Designing a minibinder against a protein adenylyltransferase

The binder covered a mostly helical surface of a protein adenylyltransferase from Microbacteriaceae. One long target helix presented a mix of polar and nonpolar side chains, and shorter helical stretches beside it added aromatic and aliphatic ones.

Target sequence: MSVDDKYTYPGSGGVLINAAGIRDHAQLDEAMNDVASVVLAKIYTEPAPERLDLEYLRGIHVRMFGDLLPGIAGRIRDVDVQATGTGIPYCRPDFIEVNLDTLFRKLEREDYLTGLDPDTFTERLADRWGELSAIHPWRDGNTRSQSMFVAALAQRAGHPIDWASVDVDELRHHRLQAVVAPTAPSPCTSERT

Starting binder, 63 residues: MDEIIEVFVKQFLSLFRKGKNSKEQEKKLDEYIKRLKKKNLSPKVLKIIVEILQIIFKFFNMD

Predicted starting complex, target first:
Amino acid sequence: MSVDDKYTYPGSGGVLINAAGIRDHAQLDEAMNDVASVVLAKIYTEPAPERLDLEYLRGIHVRMFGDLLPGIAGRIRDVDVQATGTGIPYCRPDFIEVNLDTLFRKLEREDYLTGLDPDTFTERLADRWGELSAIHPWRDGNTRSQSMFVAALAQRAGHPIDWASVDVDELRHHRLQAVVAPTAPSPCTSERT
Amino acid sequence: MDEIIEVFVKQFLSLFRKGKNSKEQEKKLDEYIKRLKKKNLSPKVLKIIVEILQIIFKFFNMD
């Protein structure tokens, strides 16, 4: 059950304020899926981006949700958010920007995962996707927008994702492990190395 | 090309909403893909549409 905050209708149990005036969780999620799916289809047929950077990731979120969720689209969140139904917090807001910078610099140093054999690519992509998931920069719509960024990254690297073979439950588990790694400093919870 | 892809995506979304659970939704996806394969779409266009539908199916219930 989601918690109300300054982005939700008061007393709604976590329904985000939205341009359609939807007050039901299931109806809002349906609307979000509809707008994201249309934008996904457009982006998927567009030329590859020149830069796979934070602004490209933000641009995906703005395109998906700018009309329906104008209060959150493209805005790095300033409230704590937890993985749904777990009580496990994502990156604290104060650390989101620095962790995004660290992640994108890492991608740049790795030349956006090009030149890797398929097994190494898969391991590196899973790690980078998990790091992005743990950061969770938007108030909502993180997975839908991140999947498009990851698709573009995989295509540039020469290892396009076979989405039919993706195990959603396994991916969700890996993303959760990235948030709760017990001994390794996470970019969101460690003061320093 | 993106307009025709949008038409197929919107058709699928309508069918997908009628599914009551994940298993029924997966069955509707499989049935829709079979119908798409019977249309005279180029292999390239068909592949793009199927990939888009798979992404939508995988991420409908995330965050």

The binder met this surface with its first and third helices and its C-terminal tail. Each trial made one or more substitutions in the template, meaning the best design so far. All structures and effects described here are a model's predictions, plausible but never measured.

Trial 1. With I56N in the third helix, binding was predicted to be poorer. The binder's Ile56 had rested against target Ser37, whereas the asparagine variant gave no reliable bound structure. Losing a nonpolar contact may have been responsible, but the uncertain pose left this open. Ile56 stayed.

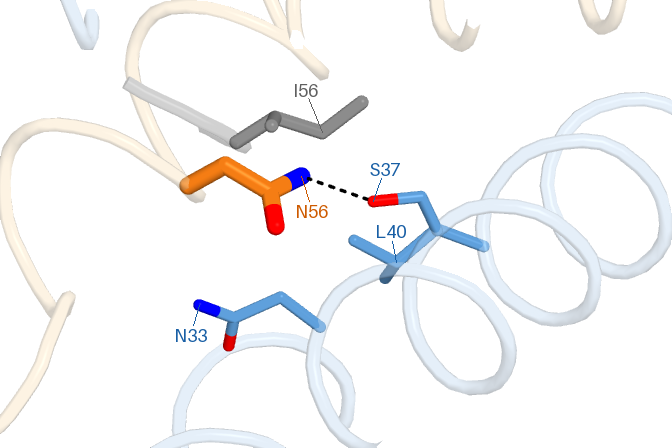
I56N near target Asn33, Ser37 and Leu40, with the old side chain in gray, the new one in orange and target residues in blue. Each close-up shows one of several predicted models, with close polar atoms joined by dashes; the discussion ignores those that don't recur across predictions.

Trial 2. With I55H, also in the third helix, the modelled association seemed to improve. Ile55 had touched target Leu40, Tyr44 and Trp163. Histidine kept those neighbours, reached Ser147 and Met148, and hydrogen-bonded to Tyr44, Ser147 and Trp163. Its compact ring can both donate and accept hydrogen bonds, which probably suited this partly polar pocket and outweighed the binder's Glu51 losing its hold on Tyr44. This variant became the template.

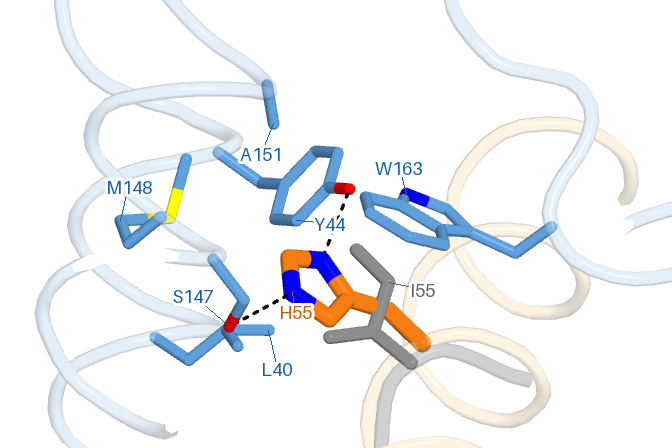
I55H among target Leu40, Tyr44, Ser147, Met148 and Trp163.

Trial 3. The variant carrying D2A in the first helix and F60K in the third was expected to bind about as well as the template. Ala2 touched target Thr45, where Asp2 had made a hydrogen bond. Lys60 kept a backbone hydrogen bond to Asn33 but gave up the phenylalanine's contacts with Asn33, Ala36, Ser37, Leu40 and Arg144. A new salt bridge from the binder's Asp63 to target Arg144 may have compensated. Neither substitution was kept.

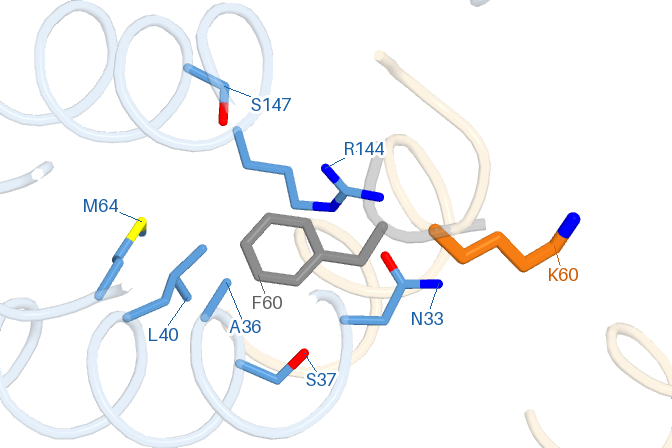
F60K near target Asn33, Ala36, Ser37, Leu40 and Arg144.

Trial 4. D63T, at the tip of the tail, was equivalent to the template in predicted affinity. Neither aspartate nor threonine held a lasting contact with the target, which probably explained the indifference. The template was unchanged.

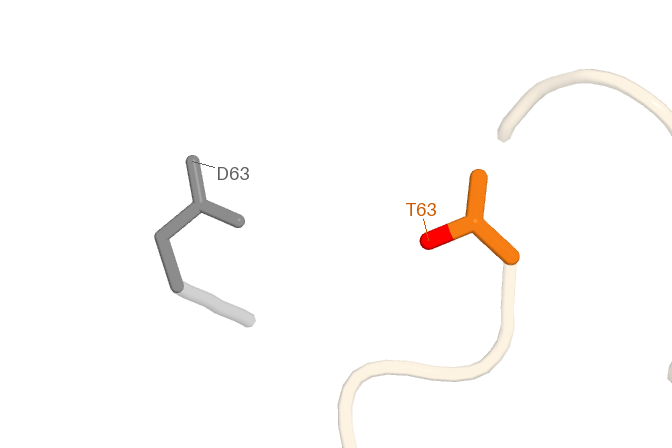
D63T, with the old binder laid onto the new pose and no target residue close enough to draw.

Trial 5. H55R was tried in the third helix, and computed affinity worsened sharply. Arginine still touched target Leu40, Tyr44 and Trp163, but lost all of the histidine's hydrogen bonds and its contacts with Ser147 and Met148. A long, charged side chain probably could not meet the pocket's geometry and would be costly to bury. His55 stayed.

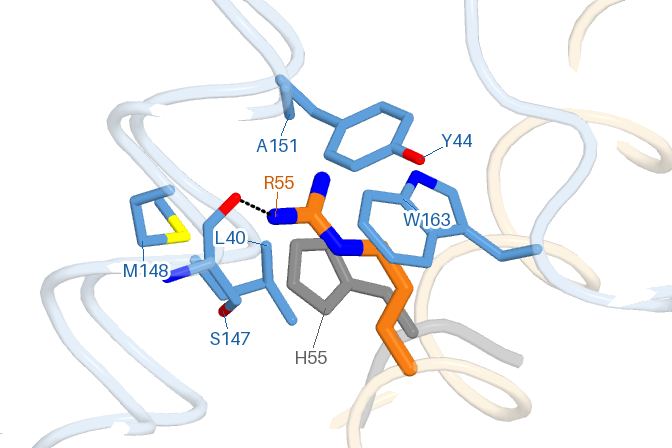
H55R among target Leu40, Tyr44, Ser147, Met148 and Trp163.

Trial 6. F59M, in the third helix, gave a tighter predicted binder than the template. Phe59 had lain against target Trp129, Thr143, Ser147, Trp163 and Leu171, while methionine turned toward Ala36, Leu40 and Arg144. The binder's Met62 now occupied the site the ring had left, and its Lys58 gained hydrogen bonds to the backbone of target Trp163 and Ala164. The flexible side chain may have let this end of the binder settle more closely. F59M was carried forward.

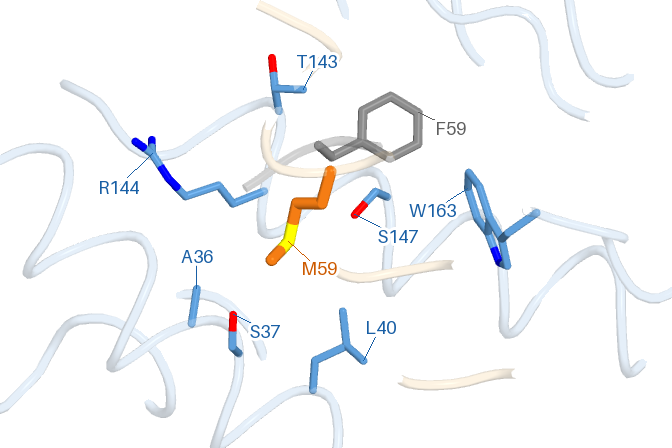
F59M near target Ala36, Leu40, Arg144, Ser147 and Trp163.

Trial 7. When Q54R was made in the third helix, predicted binding was comparable. Gln54 had touched target Trp163 and Ala164, and arginine kept only Ala164. Its charge found no partner, and the lost contact apparently mattered little. Gln54 stayed.

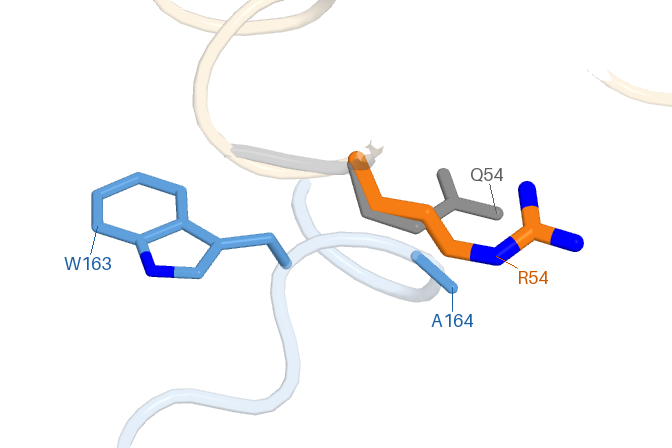
Q54R beside target Trp163 and Ala164.

Trial 8. With Q54L, the modelled association seemed to hold. Leucine likewise touched only target Ala164, and the binder's His55 lost its hydrogen bond to Trp163. Similar results with polar, charged and nonpolar side chains suggested that position 54 lay at a permissive edge. The template stood.

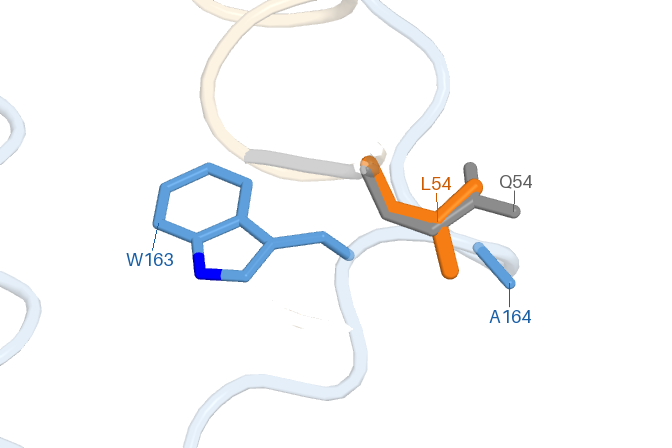
Q54L beside target Trp163 and Ala164.

Trial 9. The variant combining R17Y in the first helix, F60H in the third and D63Q in the tail was expected to bind as well as the template. Tyr17 replaced a salt bridge to target Asp34 with hydrogen bonds to Asp34 and the Glu30 backbone. His60 added a hydrogen bond to Asn33. Gln63 leaned on Arg144, giving up the aspartate's links to Thr143 and Arg175. These exchanges may have balanced out, and none was kept.

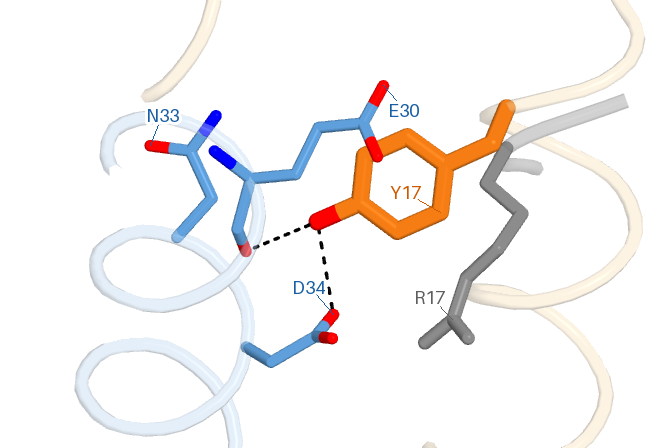
R17Y beside target Glu30, Asn33 and Asp34.

Trial 10. I52L and I56K in the third helix, with M62A in the tail, were far weaker than the template in predicted binding. Leu52 added target Leu40 to the isoleucine's contacts with Ala41 and Tyr44, and Lys56 still touched Ser37. Ala62 only grazed Arg172, abandoning the methionine's site among Trp129, Thr143, Ser147, Trp163 and Leu171, and the binder's Met59 shifted toward the vacancy. Removing that nonpolar bulk was a plausible cause, as was placing a charge at position 56, but the effects could not be separated. All were discarded.

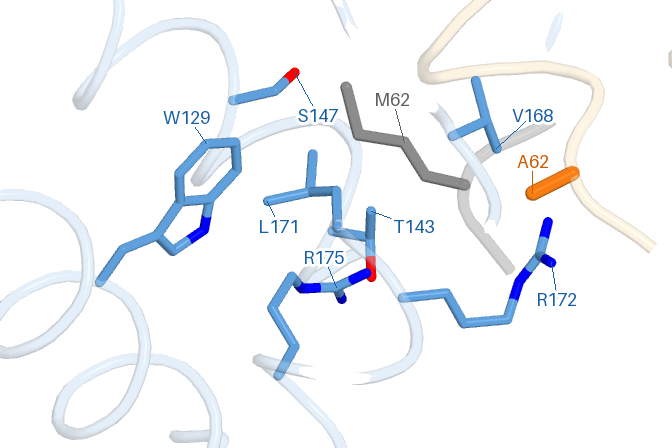
M62A near target Trp129, Thr143, Ser147, Leu171 and Arg172.

Trial 11. D2A was tried alone at the start of the first helix, and computed affinity was maintained. Both side chains touched target Thr45, so the carboxylate seemed dispensable. Asp2 stayed.

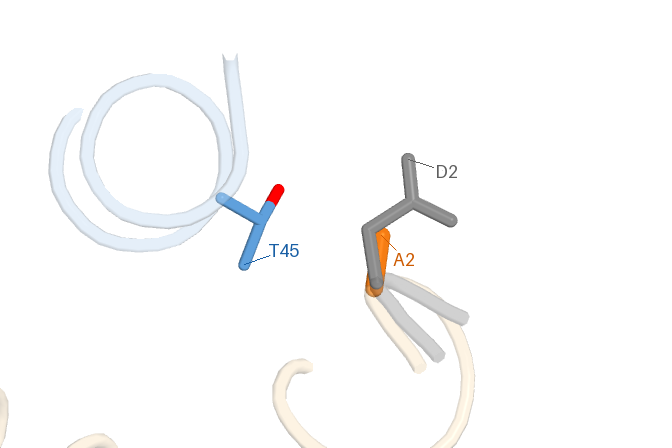
D2A beside target Thr45.

Trial 12. E6L, Q25R and F60W, one in each helix, together gave a tighter predicted binder. Leu6 met target Ala41 and Lys42, whereas the glutamate had touched Val38. Position 25 stayed clear of the target. Trp60 extended the phenylalanine's contact with Asn33 to Glu30 and Asp34, and hydrogen-bonded to Ser37, as an indole NH can and a phenyl ring cannot. Broader coverage of the long target helix may have helped, though no single substitution could be credited. All three entered the template.

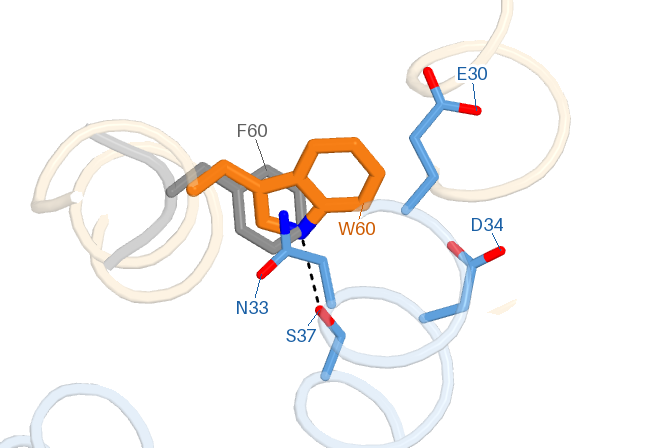
F60W against target Glu30, Asn33, Asp34 and Ser37.

Trial 13. When L15I in the first helix and D63T in the tail were made together, binding was predicted to be better. Position 15 had no persistent target contact either way. Asp63 had formed a salt bridge with target Arg144 but sat near the like-charged Asp29, while Thr63 merely brushed Thr143. Relief of repulsion was possible, but D63T alone had been neutral in an earlier template, and the contacts did not settle the cause. Both were carried forward.

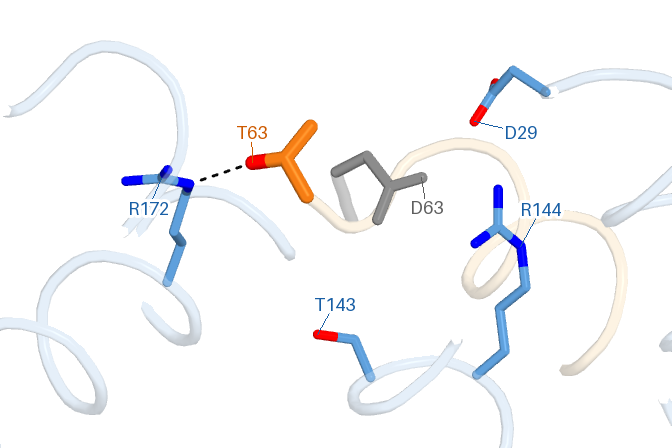
D63T near target Asp29, Thr143 and Arg144.

Trial 14. With F8Y in the first helix, the modelled association seemed to hold. Neither ring engaged the target steadily, so the added hydroxyl presumably had little to offer. Phe8 stayed.

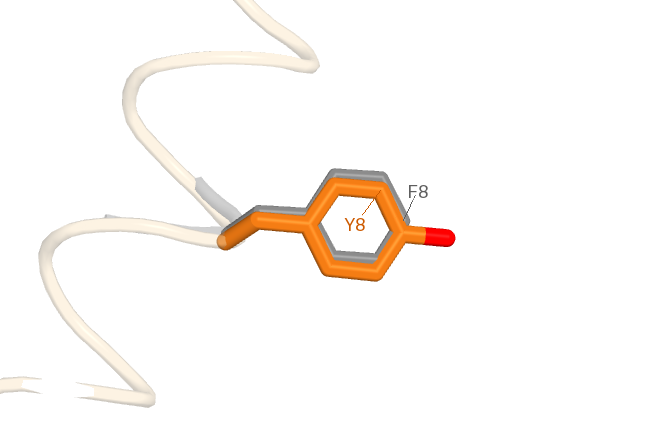
F8Y, with no target residue close enough to draw.

Trial 15. The variant with Q54H in the third helix and M62L in the tail was expected to match the template's affinity. His54 kept the glutamine's contacts with target Trp163 and Ala164. Leu62 retained Thr143 and Val168 and gained Leu171, but lost Trp129, Ser147 and Trp163. It may have supplied enough nonpolar bulk to stand in for methionine. Neither was kept.

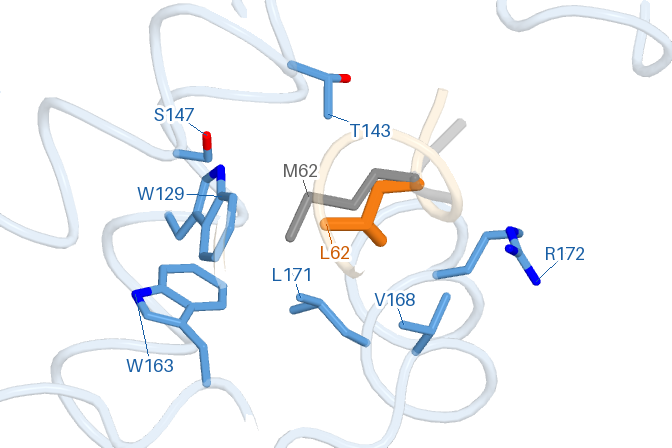
M62L among target Trp129, Thr143, Ser147, Trp163, Val168 and Leu171.

The best design was the template from trial 13, carrying E6L, L15I, Q25R, I55H, F59M, F60W and D63T. It was predicted to bind far better than the starting design, with a confidently modelled interface.

Final binder: MDEIILVFVKQFLSIFRKGKNSKEREKKLDEYIKRLKKKNLSPKVLKIIVEILQHIFKMWNMT

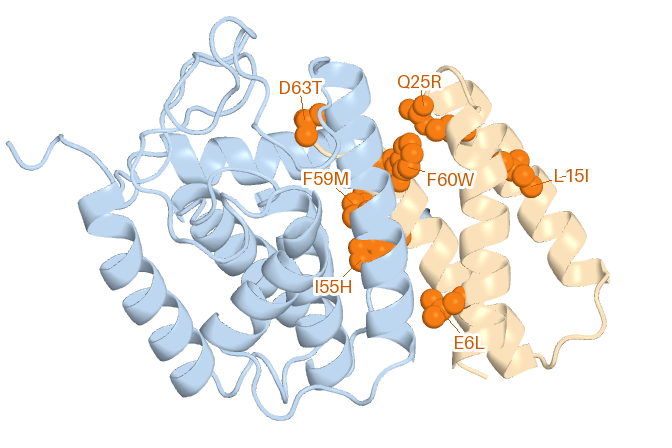
The final complex, with the target in pale blue, the binder in pale orange and side chains that differ from the start as orange spheres.

Against this target, the predictions favored an interface carried by the binder's third helix and tail. The clearest preferences were histidine at position 55, hydrogen-bonded to target Tyr44, Ser147 and Trp163, and methionine over phenylalanine at 59. They also supported isoleucine at 56 and, less directly, a sizeable nonpolar side chain at 62, toward target Trp129 and Val168. Leu6 and Trp60 were favored only as part of a group. The binder's Lys58 gripped the target backbone around Ala164, though it was never varied. Binder positions 2, 8 and 54 tolerated the changes tried. The predictions argued against arginine at 55, asparagine at 56, and the combination that put lysine at 56 and alanine at 62.